Reading the interface of a nanobody designed against a SEL1-like repeat protein

The target was a SEL1-like repeat protein from Butyricicoccus, possibly a single domain of it: MKHINPGEQFRIPMDAVEDDVEKSGNKRLKTIWEKIQQEQDVDAMEYMSLAYIYGNSGLPASLEKGIGFLHLAAQGGCTTAQHYMADCYAYGIGVPQNIGLACRYYRLSTQDSDDELRETARRQLERLQTY

The starting nanobody was: EVKLVESGGGLVQPGGSLRLSCAASGSIRRFKTIGWYRQTPGKQRDLVADIFLVFKLNYGDSVKGRFTISRDNTKNTVYLQMNSLKPEDTAVYYCYGELRSGRDYWGQGTQVTVSS

Structure prediction before any mutation:
Amino acid sequence: MKHINPGEQFRIPMDAVEDDVEKSGNKRLKTIWEKIQQEQDVDAMEYMSLAYIYGNSGLPASLEKGIGFLHLAAQGGCTTAQHYMADCYAYGIGVPQNIGLACRYYRLSTQDSDDELRETARRQLERLQTY
Amino acid sequence: EVKLVESGGGLVQPGGSLRLSCAASGSIRRFKTIGWYRQTPGKQRDLVADIFLVFKLNYGDSVKGRFTISRDNTKNTVYLQMNSLKPEDTAVYYCYGELRSGRDYWGQGTQVTVSS
Repeated sequence: MKHINPGEQFRIPMDAVEDDVEKSGNKRLKTIWEKIQQEQDVDAMEYMSLAYIYGNSGLPASLEKGIGFLHLAAQGGCTTAQHYMADCYAYGIGVPQNIGLACRYYRLSTQDSDDELRETARRQLERLQTY
Repeated sequence: EVKLVESGGGLVQPGGSLRLSCAASGSIRRFKTIGWYRQTPGKQRDLVADIFLVFKLNYGDSVKGRFTISRDNTKNTVYLQMNSLKPEDTAVYYCYGELRSGRDYWGQGTQVTVSS
């Protein structure tokens, strides 16, 4: 199985993920993993991201793997993941702080249908663009 | 307006486990902070655990290693898995959320009692 390659710093170790999913014994998680591999399903990627961040569904907690899947979902157009990647870059959570990338991801996330989340992204853009 | 509704409280023996749920009436993606506080009679509400943004998990010192907070955006629900429960964990547990706009909300509370 080839790595899904969203960029070198976000490379997802596919064999390690497969092993984690297998050891979990969780049928729902296995289905989610199959959707990622077969369909590049961005909602499944977001689910996997949060499962790794919290150590849910029998997964060992891993911020690194969690952010890898979050980034993959964001690249695939998941607006929630784009907003979360923007937060990560804006606050330096799990990645080095990068205001330029934060702004790019906030702009992408403004297509979210949630008015409050969209307005929050706009406020962050205004604040950060003064840097 | 957001409503937060807790469930899963009850009576459990020392060493036992419970899982609390907090269901939100709207999207939990809107919260800057969401989590759990607890209160015993005569004391202030204490932080048990919360999630800042999506990734920064904070735990009260007395629950680290025993309690785990998580969330599921697709169900608009935040969970608190409580393991190795002690009598000192007996309290009313409140779900708390602060929106990215700064407004905050509290649930009605659910009683957890740890007693032999």

The site was mostly helical. The nanobody's CDR2 and nearby framework met a hydrophobic, tyrosine-rich stretch of the target that included I53, Y54, Y84 and I93, while CDR1 and CDR3 reached a more acidic region around target D87, D114 and E116. Numbering runs sequentially along each chain, without an antibody scheme. All structures and binding effects here were computed, and only experiments could confirm them. Each candidate was made from, and compared with, the best design so far, called the incumbent.

The first candidate changed K to I at position 56 in CDR2, where the lysine had no steady contact with the target. Once isoleucine was in the sequence, predicted affinity was higher, and this became the incumbent. The new side chain rested against target I93, probably a better partner for a hydrophobic residue than for a charged one.

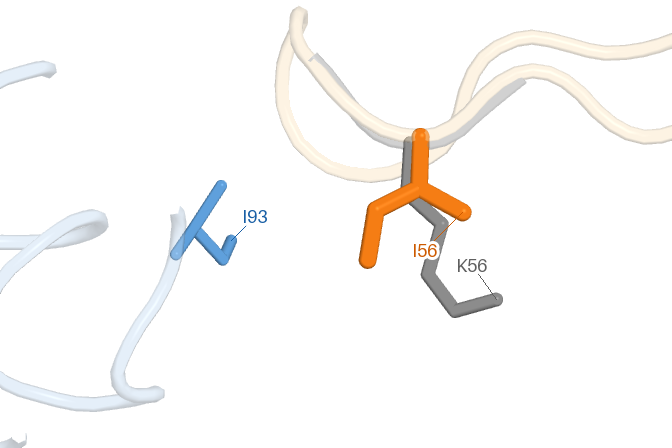
K to I at position 56 beside target I93, with the old side chain gray, the new one orange and the target's residues blue. These views use one predicted model apiece and draw its polar contacts as dashes; only those that persist from model to model count as bonds in the text.

Next came I to W at position 51, a CDR2 residue that lay against target Y54. Tryptophan seemed to diminish predicted affinity sharply and was discarded. No reliable binding pose emerged, so excess bulk was only a plausible explanation.

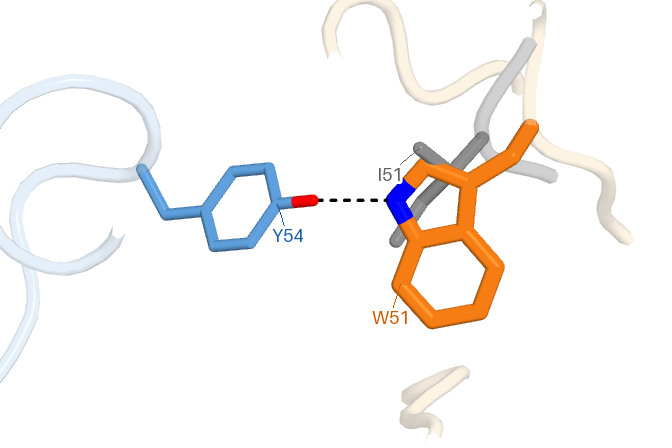
I to W at position 51, with target Y54.

In CDR1, a candidate changed S to E at position 27, where serine only grazed target D114. The change hurt predicted binding and was dropped. Glutamate put a negative charge near the aspartate, and the two likely repelled each other.

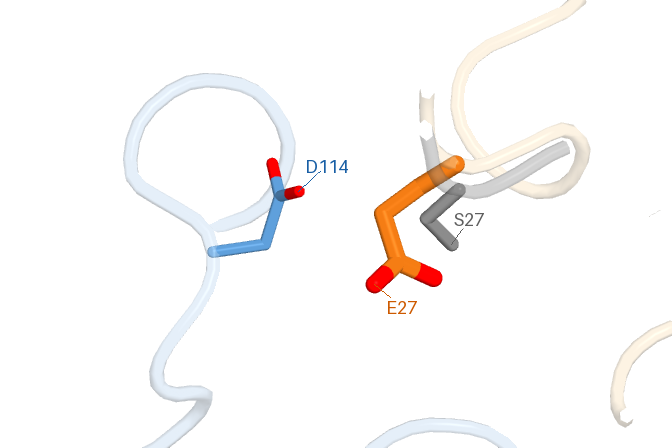
S to E at position 27, with target D114.

Another changed R to Y at position 100 in CDR3. The arginine hydrogen-bonded to target H83, formed a salt bridge with D87 and touched T120. With tyrosine in place, predicted affinity was about the same, and the incumbent stayed. Tyrosine hydrogen-bonded to both H83 and D87, kept T120 and reached Q124, perhaps offsetting the loss of salt bridges here and at binder R30 and D72.

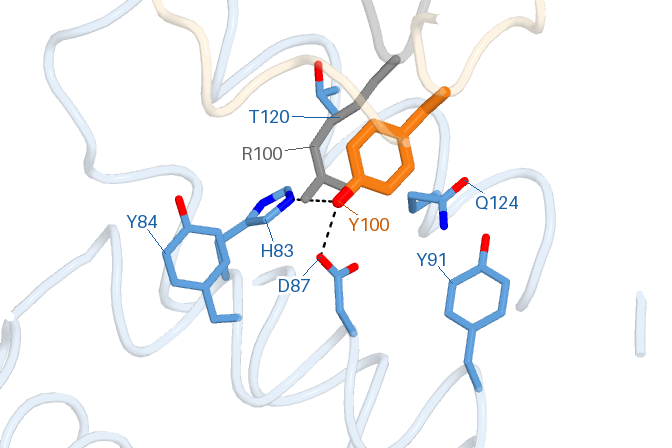
R to Y at position 100, with target residues including H83, D87, T120 and Q124.

The next mutation was F to L at position 55 in CDR2, where the ring sat among target I53, L70, Y84, C88 and I93. Leucine seemed to enhance affinity in the model and was carried forward. It kept I53, C88 and I93 while exchanging L70 and Y84 for L63 and I67. A smaller, branched side chain may have suited the shape of this hydrophobic pocket better than a flat ring.

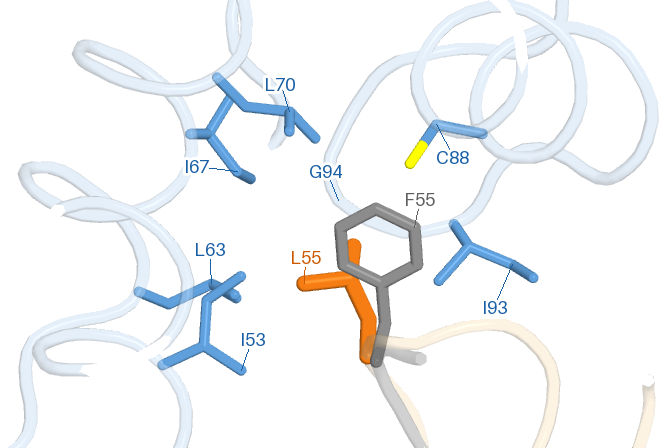
F to L at position 55, among target I53, L63, I67, L70, C88 and I93.

A candidate then changed R to A at position 30 in CDR1. The arginine lay along target D114 and E116 and formed a salt bridge with D114. The change helped predicted binding and joined the incumbent. Alanine nestled against target E116 and L117, while binder R29 took over the bridge to D114 and gained a backbone hydrogen bond to target Y84. Binder L99 also reached target E116. A small residue probably let the loops settle closer, showing that an individual salt bridge can be expendable.

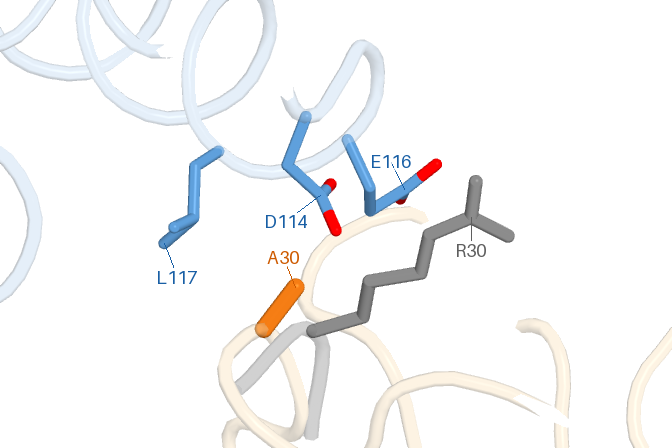
R to A at position 30, with target D114, E116 and L117.

Back in CDR2 came V to I at position 54. Valine leaned on target Y84, and its backbone hydrogen-bonded to target Y54. Once isoleucine was present, predicted affinity was lower, so valine stayed. Both interactions survived and target L50 was added, so the contacts did not explain the decline.

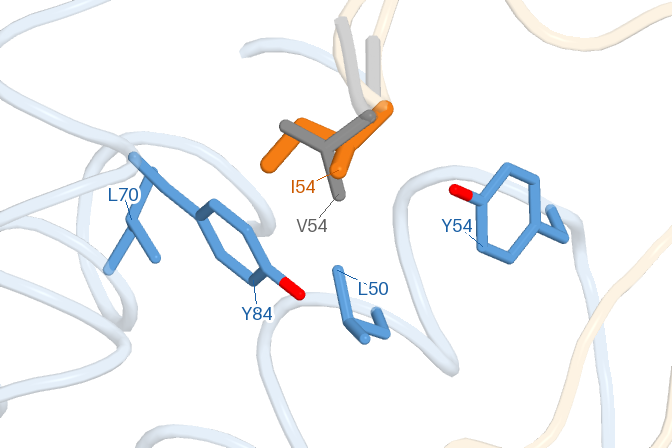
V to I at position 54, with target L50, Y54, L70 and Y84.

The neighboring mutation was L to I at position 53, where leucine touched target Y91 and I93. Isoleucine seemed to diminish predicted affinity greatly and was rejected. It kept both partners and added target D87, but binder R29 lost its backbone hydrogen bond to target Y84. Branching closer to the backbone may have shifted the loop, though the contacts hardly accounted for so large an effect.

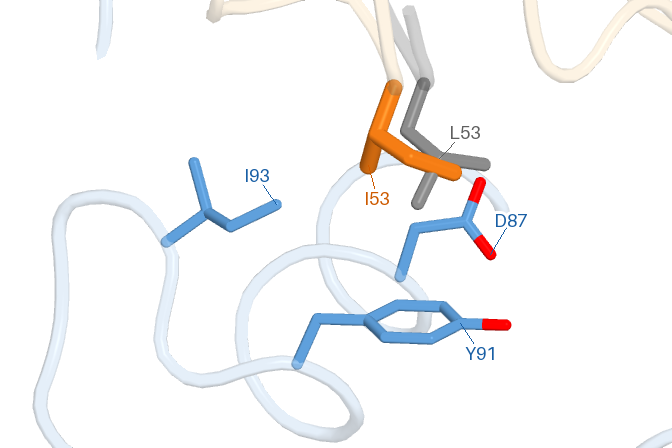
L to I at position 53, with target D87, Y91 and I93.

Another candidate changed V to G at position 54, removing the side chain that met target Y84. The change badly hurt predicted binding, and the incumbent stood. The model found no dependable pose. Glycine may have left a gap and loosened the backbone that bonded to target Y54.

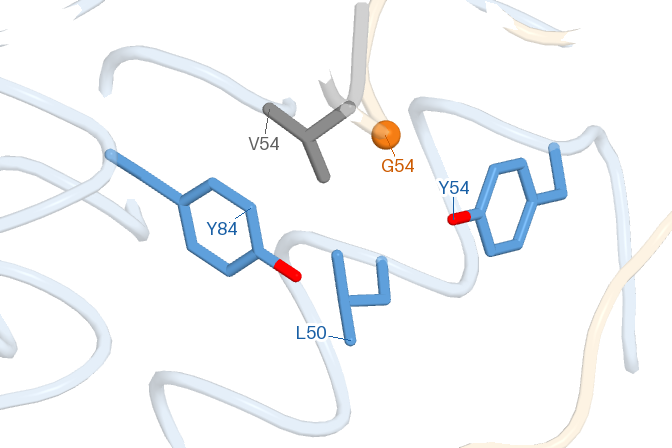
V to G at position 54, with target L50, Y54 and Y84.

In CDR3 came S to Y at position 101, where serine by then only brushed target E116 and R123. With tyrosine in the sequence, predicted affinity was higher, and the mutation was kept. The ring lay along target T120, R123 and Q124, with a hydrogen bond to Q124. It probably covered helix surface that serine was too short to use.

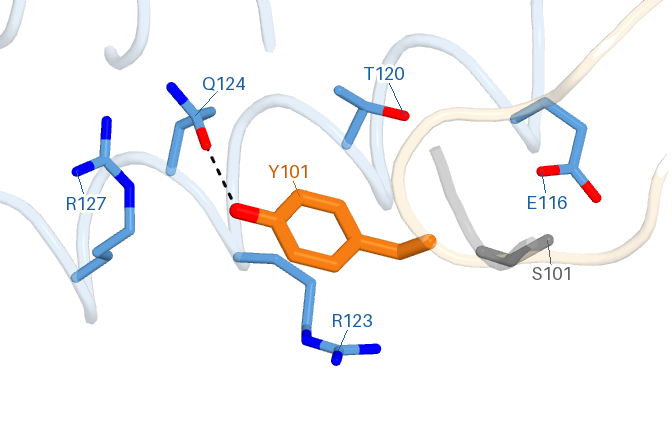
S to Y at position 101, with target E116, T120, R123, Q124 and R127.

The next candidate changed A to W at position 30, where alanine sat against target E116 and L117. Tryptophan seemed to diminish modelled affinity severely and was discarded. It added target T80 and a hydrogen bond to D114, but binder S27 lost its own bond to D114, and binder L99 left target E116. As with arginine, a large residue here likely held neighboring parts of the nanobody away.

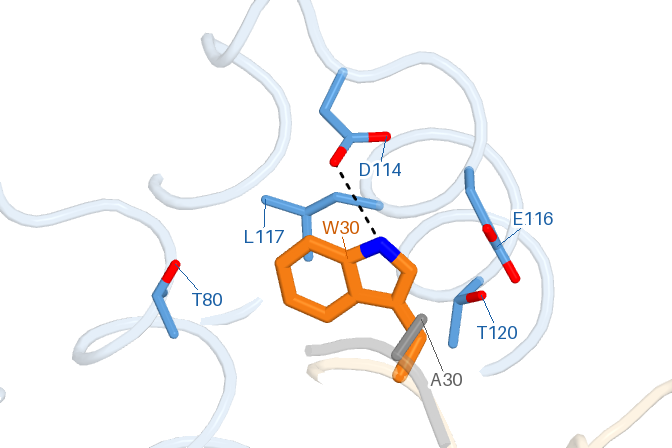
A to W at position 30, with target T80, D114, E116 and L117.

Nearby came S to Y at position 27, whose serine now hydrogen-bonded to target D114. The change hurt predicted binding substantially, so serine remained. Tyrosine touched D114 without that bond, binder R29 lost its backbone bond to target Y84, and binder A30 left target L117. Together with the glutamate result, this suggested a need for a small, uncharged polar residue.

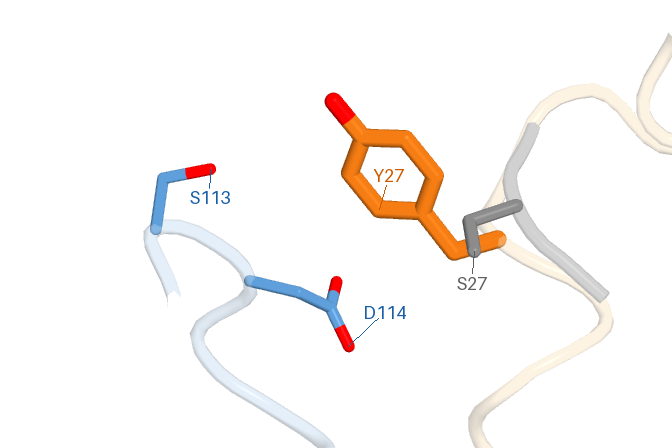
S to Y at position 27, with target S113 and D114.

A further mutation was L to K at position 55, in the pocket of target I53, L63, I67, C88 and I93. Once lysine was there, predicted affinity was far lower, and leucine was retained. No trustworthy pose was obtained. Burying a charge where leucine and phenylalanine had both been accommodated was probably too costly.

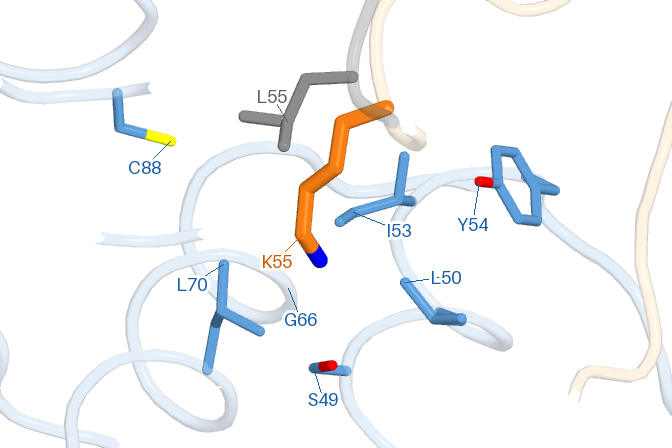
L to K at position 55, laid onto the earlier design's pose, with target residues including I53, Y54, L70 and C88.

Then came V to M at position 54, again replacing the valine that met target Y84 and bonded through its backbone to target Y54. Methionine seemed to diminish predicted affinity steeply and was rejected. The pose could not be established with confidence. Since glycine, isoleucine and methionine all fell short, this spot apparently required something very near valine's size and shape.

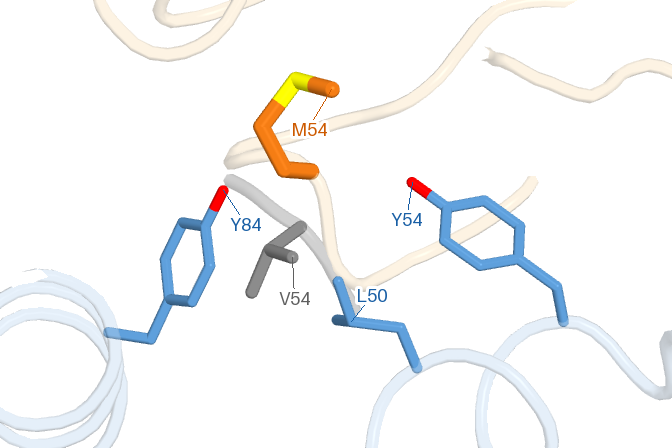
V to M at position 54, with target L50, Y54 and Y84.

Another candidate changed Y to L at position 101, where tyrosine covered target T120 and R123 and hydrogen-bonded to Q124. The change was roughly neutral for predicted binding, and the incumbent kept tyrosine. Leucine held T120 and R123 and exchanged Q124 for E116 and E119. Covering the helix thus appeared to matter more than the particular hydrogen bond.

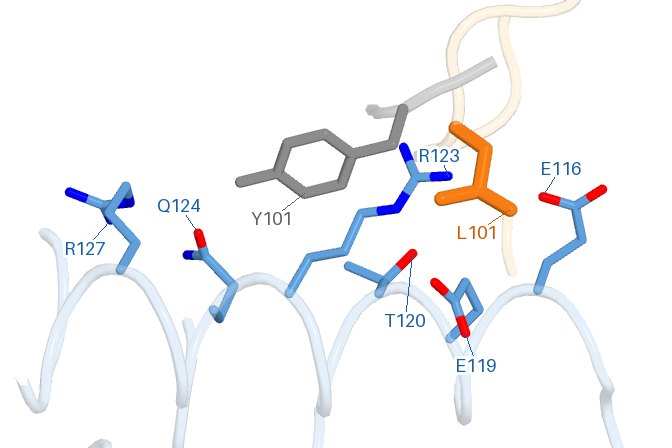
Y to L at position 101, with target E116, E119, T120, R123 and Q124.

R to Y at position 100 was then tried on the updated incumbent, whose arginine formed a salt bridge with target D87 and touched T120. With tyrosine in this sequence, predicted affinity was lower, and arginine stayed. Tyrosine again hydrogen-bonded to target H83 and D87, but binder S27, R29 and A30 lost contacts with target D114, Y84 and L117, respectively. A formerly neutral mutation may have become costly because it disturbed the way CDR1 now sat.

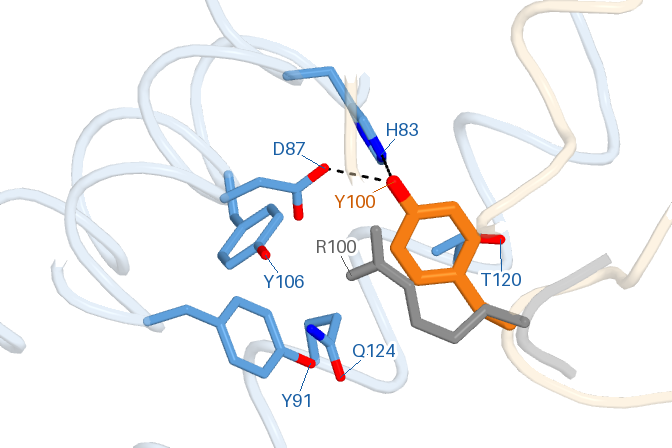
R to Y at position 100, with target residues including H83, D87, Y91 and T120.

The best design overall carried K to I at position 56, F to L at position 55, R to A at position 30 and S to Y at position 101. Its predicted binding was far better than the start's, and its interface was modelled with confidence.

Its sequence was: EVKLVESGGGLVQPGGSLRLSCAASGSIRAFKTIGWYRQTPGKQRDLVADIFLVLILNYGDSVKGRFTISRDNTKNTVYLQMNSLKPEDTAVYYCYGELRYGRDYWGQGTQVTVSS

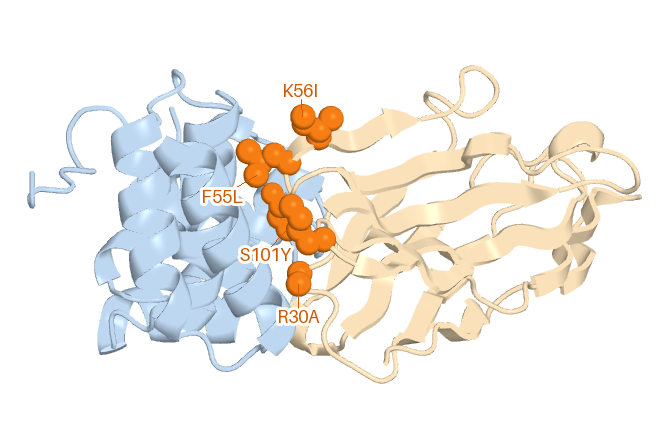
The final complex, with the target pale blue, the nanobody pale orange and the side chains that differ from the start as orange spheres.

For this target, the predictions favored a closely fitted hydrophobic CDR2: leucine at 55 in the pocket between target I53 and C88, isoleucine at 56 against target I93, and the original I51, L53 and V54 against the target's tyrosines. Binder R71 and N73 added framework hydrogen bonds to target Y84, though neither was varied. In CDR1, the predictions favored small residues, with serine at 27 beside target D114 and alanine at 30 against E116 and L117. In CDR3, they favored arginine at 100 to pair with target D87, and tyrosine or leucine at 101 to cover T120 and R123. They argued against bulk at 27, 30 and 51, negative charge beside target D114, lysine in the hydrophobic pocket, and even modest changes of shape at 53 and 54.